Scientist: The nanobody covers a mostly helical surface of an Actinomycetes isochorismatase, where hydrophobic side chains lie alongside polar and charged ones.

The target sequence is: MNSHEVIRTEVAQVLSLRPEEIGDDHNLADLGMTSMELMGLVNRWRKRGLRVSFDTLVEKPTLAAWVDHLEAVS

The starting nanobody is: QVQLVQSGGGLVQAGGSLRLSCAASVRISSSTLMGWYRQAPGKQRELVADILGGFLTNYADSGKGRFTISRDNAKNTVYLQMNRLKPEDTAVYYCHALDLEDPEFNAWGQGTQVTVSS

Predicted complex (target, then binder):
């Protein structure tokens, strides 16, 4: 469930964007992600058993970096 | 023990501006959620704005478009810029820090009065 396209779709959903509007290297804060939306995504991922790190996501806020992190903590 | 020291605030005419500051006694990290809350007499404390990682913000509707939260990680300080102030913004403003990875890192500032006269 942690494929690149699944994660893109989840991120797109919280941003109210189409998945194709999110490039791998776009800064997600520039696309409008809020602190509340990030906390919601992390909660969802942690409920699936992923050991998600806020520090890691915030330090490099791109889809590519988030996918890498989520795959590493699966 | 995390301590938050607030500065700024005071009396200002409607339409004016104020900048609130809140300095943490220890290093704040990317997982530290910093925020501003306010409490008017007879009302519950309410969120005004918060910020995570220096750029992930959230604003309550009451100040959206007028208030800007920002953070200087080198100074362990968060700021609230308040423009076009209205009498209904009159309240005690509190700084809050919560580390999302360390629940013992949870602190409130002492509060500062903001009074907006018409």
């Amino acid at each position: 469930m942690n494929s690149h396209e699944v994660i893109r779709t989840e991120v797109a959903q919280v941003l109210s964007l189409r998945p194709e509007e999110i490039g791998d290297d776009h800064n997600l804060a520039d696309l409008g992600m809020t602190s509340m939306e990030l906390m919601g995504l992390v909660n969802r991922w942690r409920k699936r058993g992923l050991r998600v790190s806020f520090d890691t996501l915030v330090e490099k806020p791109t889809l590519a970096a988030w996918v890498d992190h989520l795959e590493a903590v699966s | 023990q995390v301590q938050l020291v607030q500065s700024g605030g005071g009396l200002v005419q409607a339409g004016g501006s104020l900048r609130l500051s809140c300095a943490a006694s220890v290093r704040i990290s990317s997982s530290t959620l910093m925020g501003w809350y306010r409490q008017a007499p007879g009302k519950q404390r309410e969120l005004v704005a918060d910020i995570l990682g220096g750029f992930l913000t959230n604003y309550a509707d009451s100040g959206k478009g007028r208030f800007t939260i920002s953070r200087d990680n080198a100074k362990n300080t968060v700021y609230l810029q308040m423009n076009r102030l209205k009498p209904e913004d009159t309240a005690v403003y509190y700084c809050h820090a919560l580390d999302l990875e360390d629940p013992e890192f949870n602190a409130w500032g002492q509060g500062t009065q903001v009074t907006v006269s018409s």

How should I read each round?

Colleague: The structures and the direction of each binding change are computed, with no measurement to confirm them. Numbering is sequential along each chain, rather than by an antibody scheme.

Scientist: What does E101D do in the binder's CDR3?

Colleague: It gives a large predicted gain and is carried forward. Glu101 forms a salt bridge with target Arg46, rests against Phe54 and hydrogen-bonds to its backbone. Asp101 keeps all that, adding hydrogen bonds to target Ser53 and the backbone of Asp55. Nearby, the backbone of binder Leu100 gains a hydrogen bond to target Arg46. The shorter side chain probably seats the same charge more snugly at the start of a target helix.

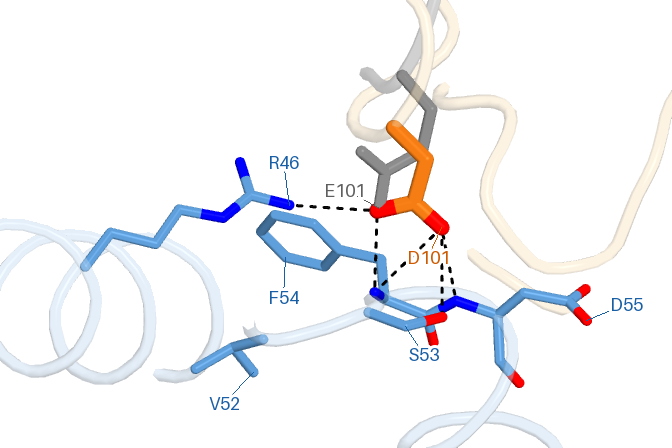
E101D is shown with target Arg46, Ser53, Phe54 and Asp55, the old side chain in gray, the new in orange and the target in blue. Throughout, dashed lines are the polar contacts of just the one model drawn; a bond that most other predictions lack is treated as absent in the text.

Scientist: And T32V, in CDR1?

Colleague: Predicted binding is essentially unchanged, so Thr32 stays. Neither side chain makes lasting contact with the target, which may explain the tolerance, although binder Ser30 loses a hydrogen bond to target Glu59.

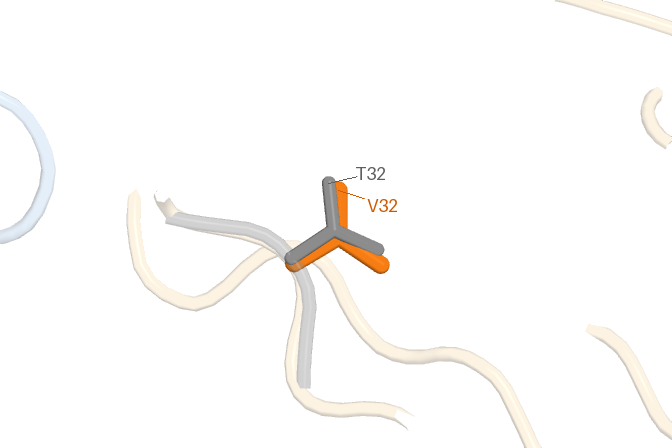
T32V is shown with no target residue near enough to draw.

Scientist: What about L100I, in CDR3?

Colleague: It is a much poorer predicted binder than the best design so far. Leu100 lies against target Met39 and Phe54, while the isoleucine variant cannot be placed reliably. Branching next to the backbone may fit badly, but there are no dependable contacts to check that against.

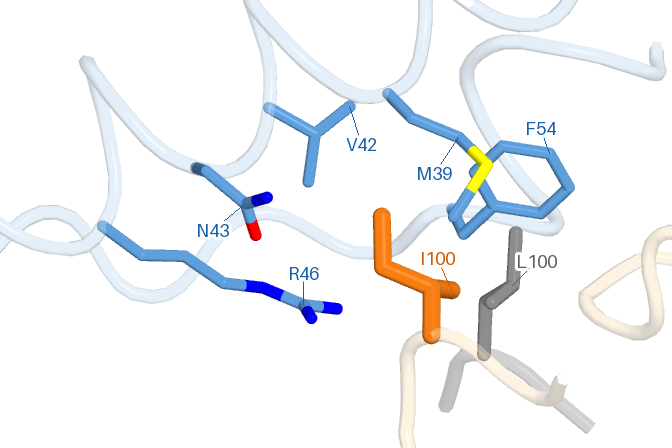
L100I is shown with target Met39, Val42, Asn43, Arg46 and Phe54.

Scientist: How does L100Q fare?

Colleague: Predicted binding is greatly reduced. Glutamine still touches target Met39 and Phe54 and keeps the backbone bond to Arg46, but its polar amide probably suits those greasy neighbors less than leucine does. Binder Asp101 also loses its hydrogen bond to target Ser53.

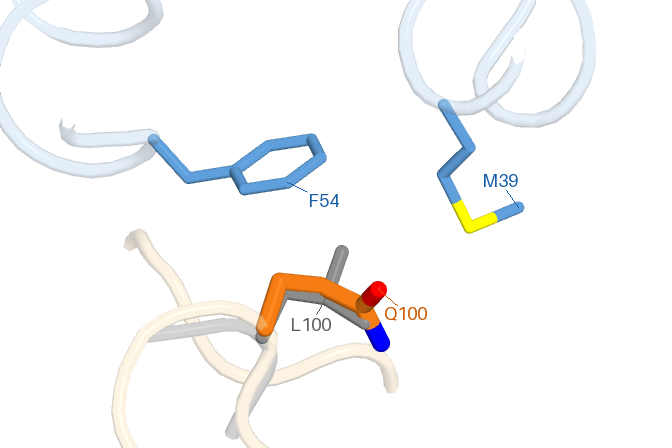
L100Q is shown beside target Met39 and Phe54.

Scientist: And L100W?

Colleague: That is a large predicted loss, so Leu100 remains. No trustworthy bound arrangement emerges, so I can only suggest that tryptophan is too bulky for leucine's place against target Met39 and Phe54.

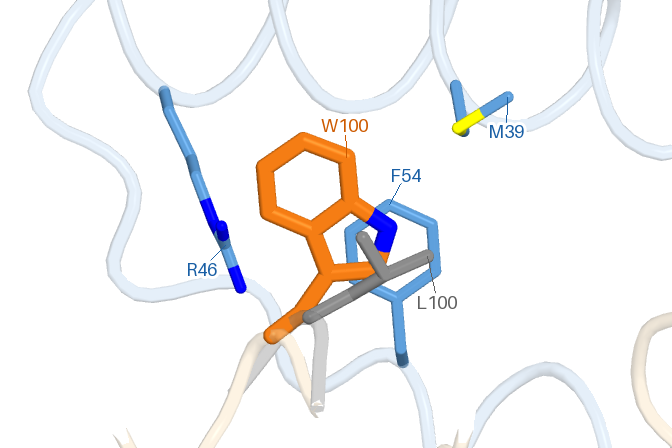
L100W is overlaid on the earlier design's pose, with target Met39, Arg46 and Phe54.

Scientist: What happens with D101P?

Colleague: By the model, it is far less likely to bind. The variant's placement is uncertain, but proline has no carboxylate to reproduce Asp101's salt bridge with target Arg46 or its hydrogen bonds, which plausibly accounts for the loss.

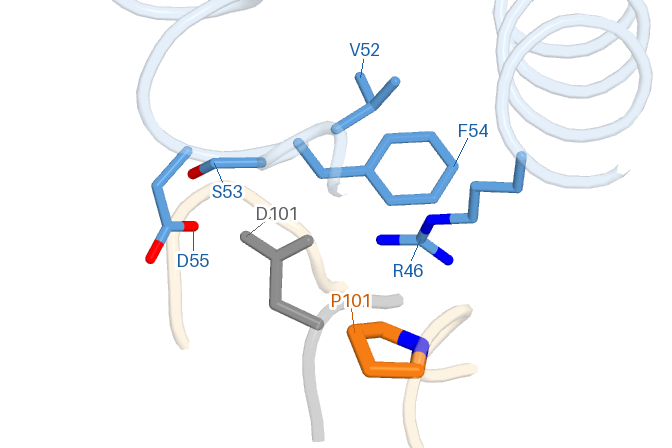
D101P appears with target Arg46 and Val52 through Asp55.

Scientist: What does N58L do in CDR2?

Colleague: Predicted binding is reduced. Both side chains touch target Met36, but neighboring binder Thr57 loses its backbone-to-backbone hydrogen bond with target Ser35. Leucine looks a natural partner for methionine, yet it may shift the adjoining backbone.

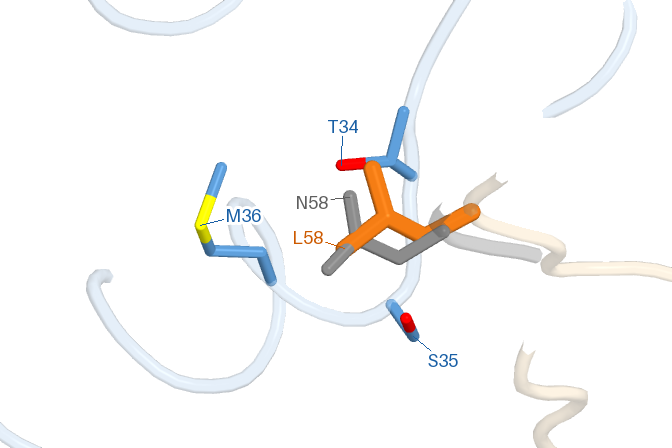
N58L appears with target Thr34, Ser35 and Met36.

Scientist: And L56F, in the same loop?

Colleague: It is a better predicted binder, making E101D+L56F the best design so far. Leu56 touches target Ala29, Met33 and Ser35. Phe56 keeps those and also reaches Leu38, Val58, Pro61 and Trp66, so the ring seems to fill a hydrophobic pocket more completely. Binder Leu52 gains contact with target Leu38, while binder Phe55 gives up target Ala29, Val58 and Pro61.

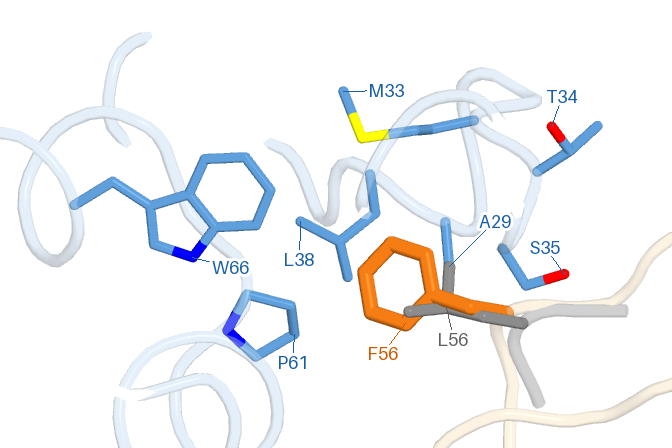
L56F is shown among target Ala29, Met33, Ser35, Leu38, Pro61 and Trp66.

Scientist: What does G53P do on that background?

Colleague: It brings a large predicted loss. Glycine and proline alike only graze target Val58, but the adjacent binder Leu52 loses contact with target Leu38 and Phe54. Proline's restricted backbone may bend CDR2 out of the shape that positions that leucine.

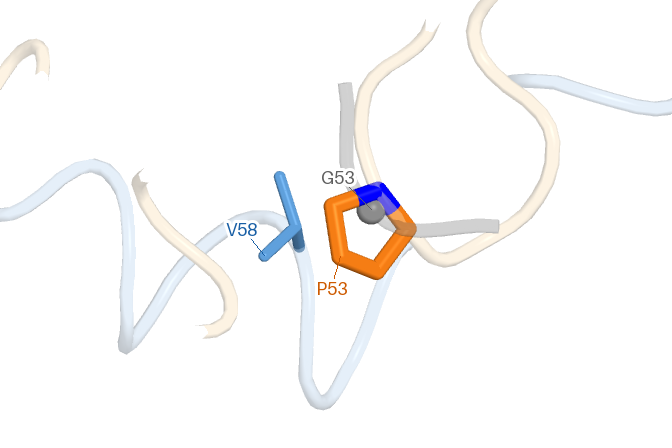
G53P is shown beside target Val58.

Scientist: How about L52M?

Colleague: It is a poorer predicted binder. Methionine meets target Leu38, Phe54 and Val58 just as leucine does, so the contacts do not explain the result. Its more flexible chain may cost more to hold still.

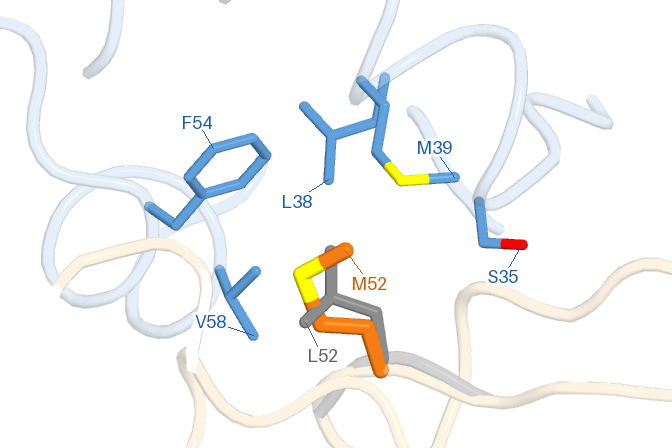
L52M appears with target Ser35, Leu38, Met39, Phe54 and Val58.

Scientist: And S31D, in CDR1?

Colleague: The model makes it less likely to bind. Like serine, aspartate rests against target Phe54 and Asp55, and it adds a backbone hydrogen bond to Asp55. However, it brings two negative charges together, and repulsion probably outweighs that bond. Binder Ser30 and Asn58 also lose packing contacts.

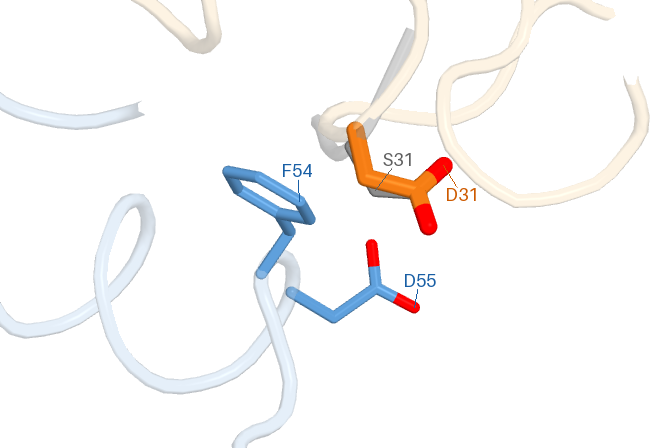
S31D is shown beside target Phe54 and Asp55.

Scientist: What comes of L100N?

Colleague: Predicted binding is sharply reduced. Asparagine still touches target Phe54 but loses Met39 and the backbone bond to Arg46. It seems too short and polar to stand in for leucine.

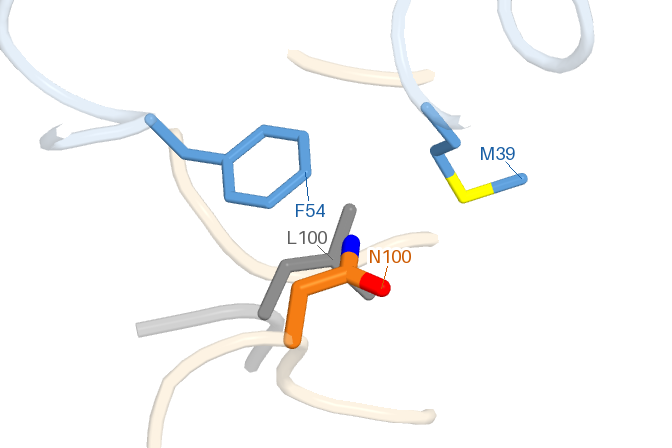
L100N appears with target Met39 and Phe54.

Scientist: And the round with L52D?

Colleague: It yields a much poorer predicted binder. Aspartate keeps only target Phe54, losing leucine's contacts with Leu38 and Val58, and binder Ser30 lets go of target Val58 and Glu59. Stripping water from a charge in such hydrophobic surroundings is likely to be costly.

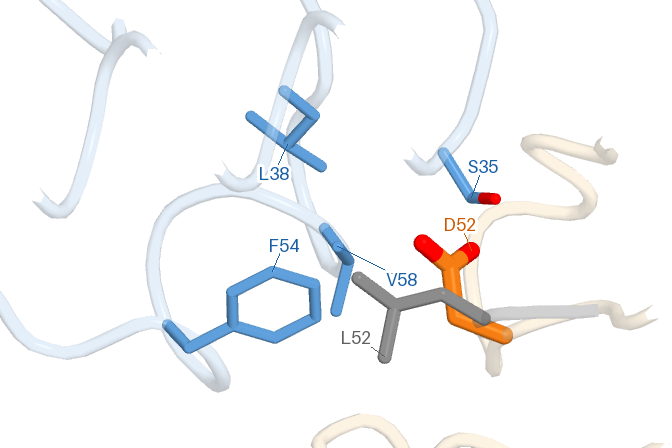
L52D is shown among target Ser35, Leu38, Phe54 and Val58.

Scientist: What about F56G?

Colleague: The predicted loss is large. Where the ring fills the pocket, glycine merely brushes target Ser35, and binder Thr57 loses its backbone bond to that serine. Binder Phe55 picks up target Ala29 and Met33, apparently too little to compensate.

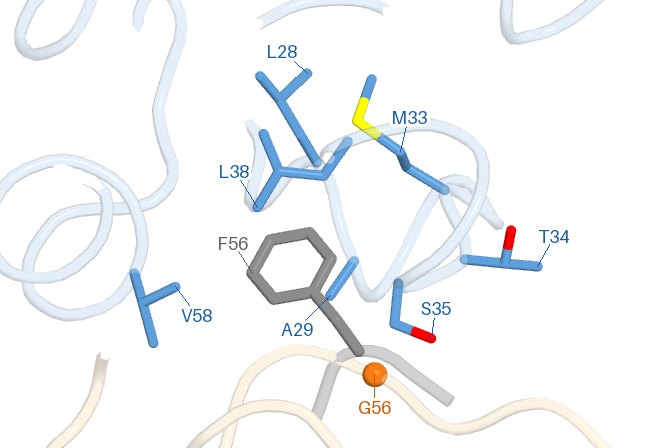
F56G is shown with target residues including Ala29, Met33, Ser35, Leu38 and Val58.

Scientist: How does D102N fare, in CDR3?

Colleague: Predicted binding is about the same, and Asp102 stays. Neither residue engages the target consistently, so this charge appears to matter little.

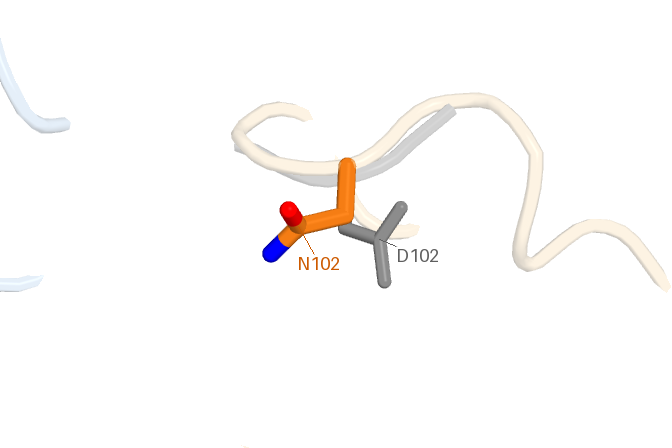
D102N is shown with no target residue within drawing range.

Scientist: And D101V?

Colleague: That variant is far less likely to bind, by the model. Valine holds no stable contact, giving up the salt bridge to target Arg46 and the hydrogen bonds to Ser53, Phe54 and Asp55. Binder Ser31 also comes away from target Phe54 and Asp55. As with proline, the missing carboxylate is the probable cause.

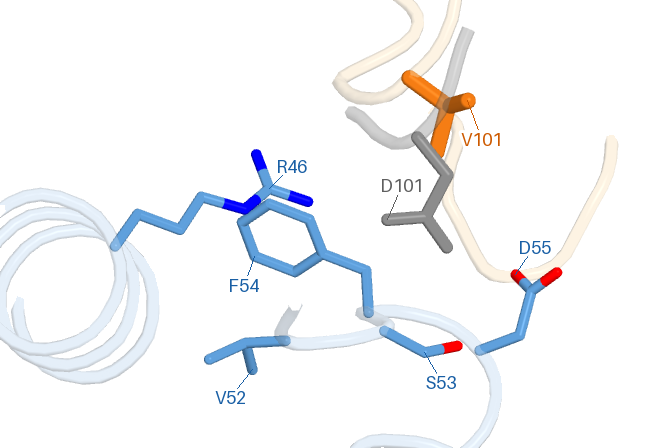
D101V appears with target Arg46 and Val52 through Asp55.

Scientist: What does P103G do?

Colleague: It leaves predicted binding roughly unchanged, so the mutation is not kept. Neither proline nor glycine has a persistent target contact, and this part of CDR3 seems not to need proline's rigidity.

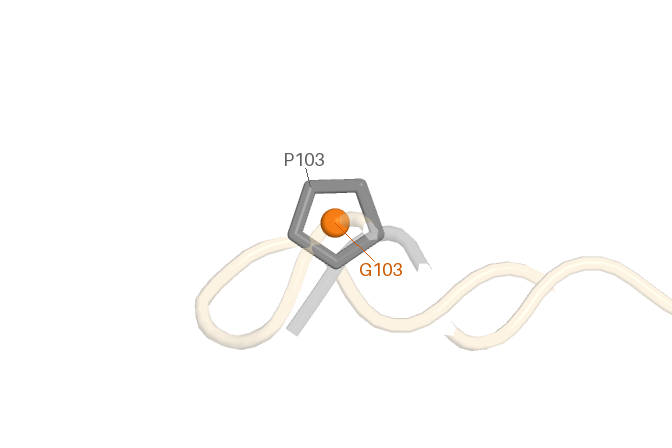
P103G is shown with no target residue close enough to include.

Scientist: Which design comes out best overall?

Colleague: E101D+L56F, a far better predicted binder than the start, with a confidently modelled interface.

Its sequence is: QVQLVQSGGGLVQAGGSLRLSCAASVRISSSTLMGWYRQAPGKQRELVADILGGFFTNYADSGKGRFTISRDNAKNTVYLQMNRLKPEDTAVYYCHALDLDDPEFNAWGQGTQVTVSS

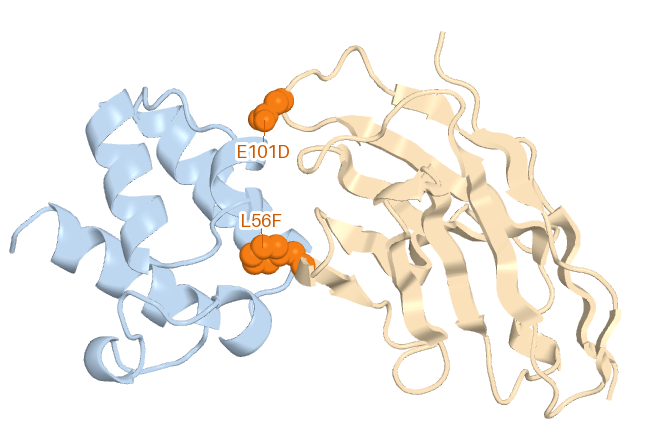
The whole final complex shows the target in pale blue and the binder in pale orange, with the E101D+L56F side chains as orange spheres.

Scientist: So what does this target want from a binder?

Colleague: The predictions favor well-fitted hydrophobic side chains plus a short acidic anchor. On the binder, that means phenylalanine at 56 for the pocket around target Ala29, Leu38 and Trp66, leucine at 52 against target Leu38, Phe54 and Val58, and leucine at 100 against target Met39 and Phe54. Aspartate at 101 is preferred to glutamate, pairing with target Arg46 while bonding to Ser53 and the adjoining backbone.

They also favor keeping binder Gly53 and Asn58, which seem to support their neighbors' contacts, while binder positions 32, 102 and 103 tolerate the mutations tried. They argue against removing the acid at 101 or the ring at 56, placing an acid at 31 beside target Asp55, and putting polar groups at 52 or 100. At those two leucines, even the hydrophobic replacements tried are predicted losses, so shape appears to matter along with greasiness.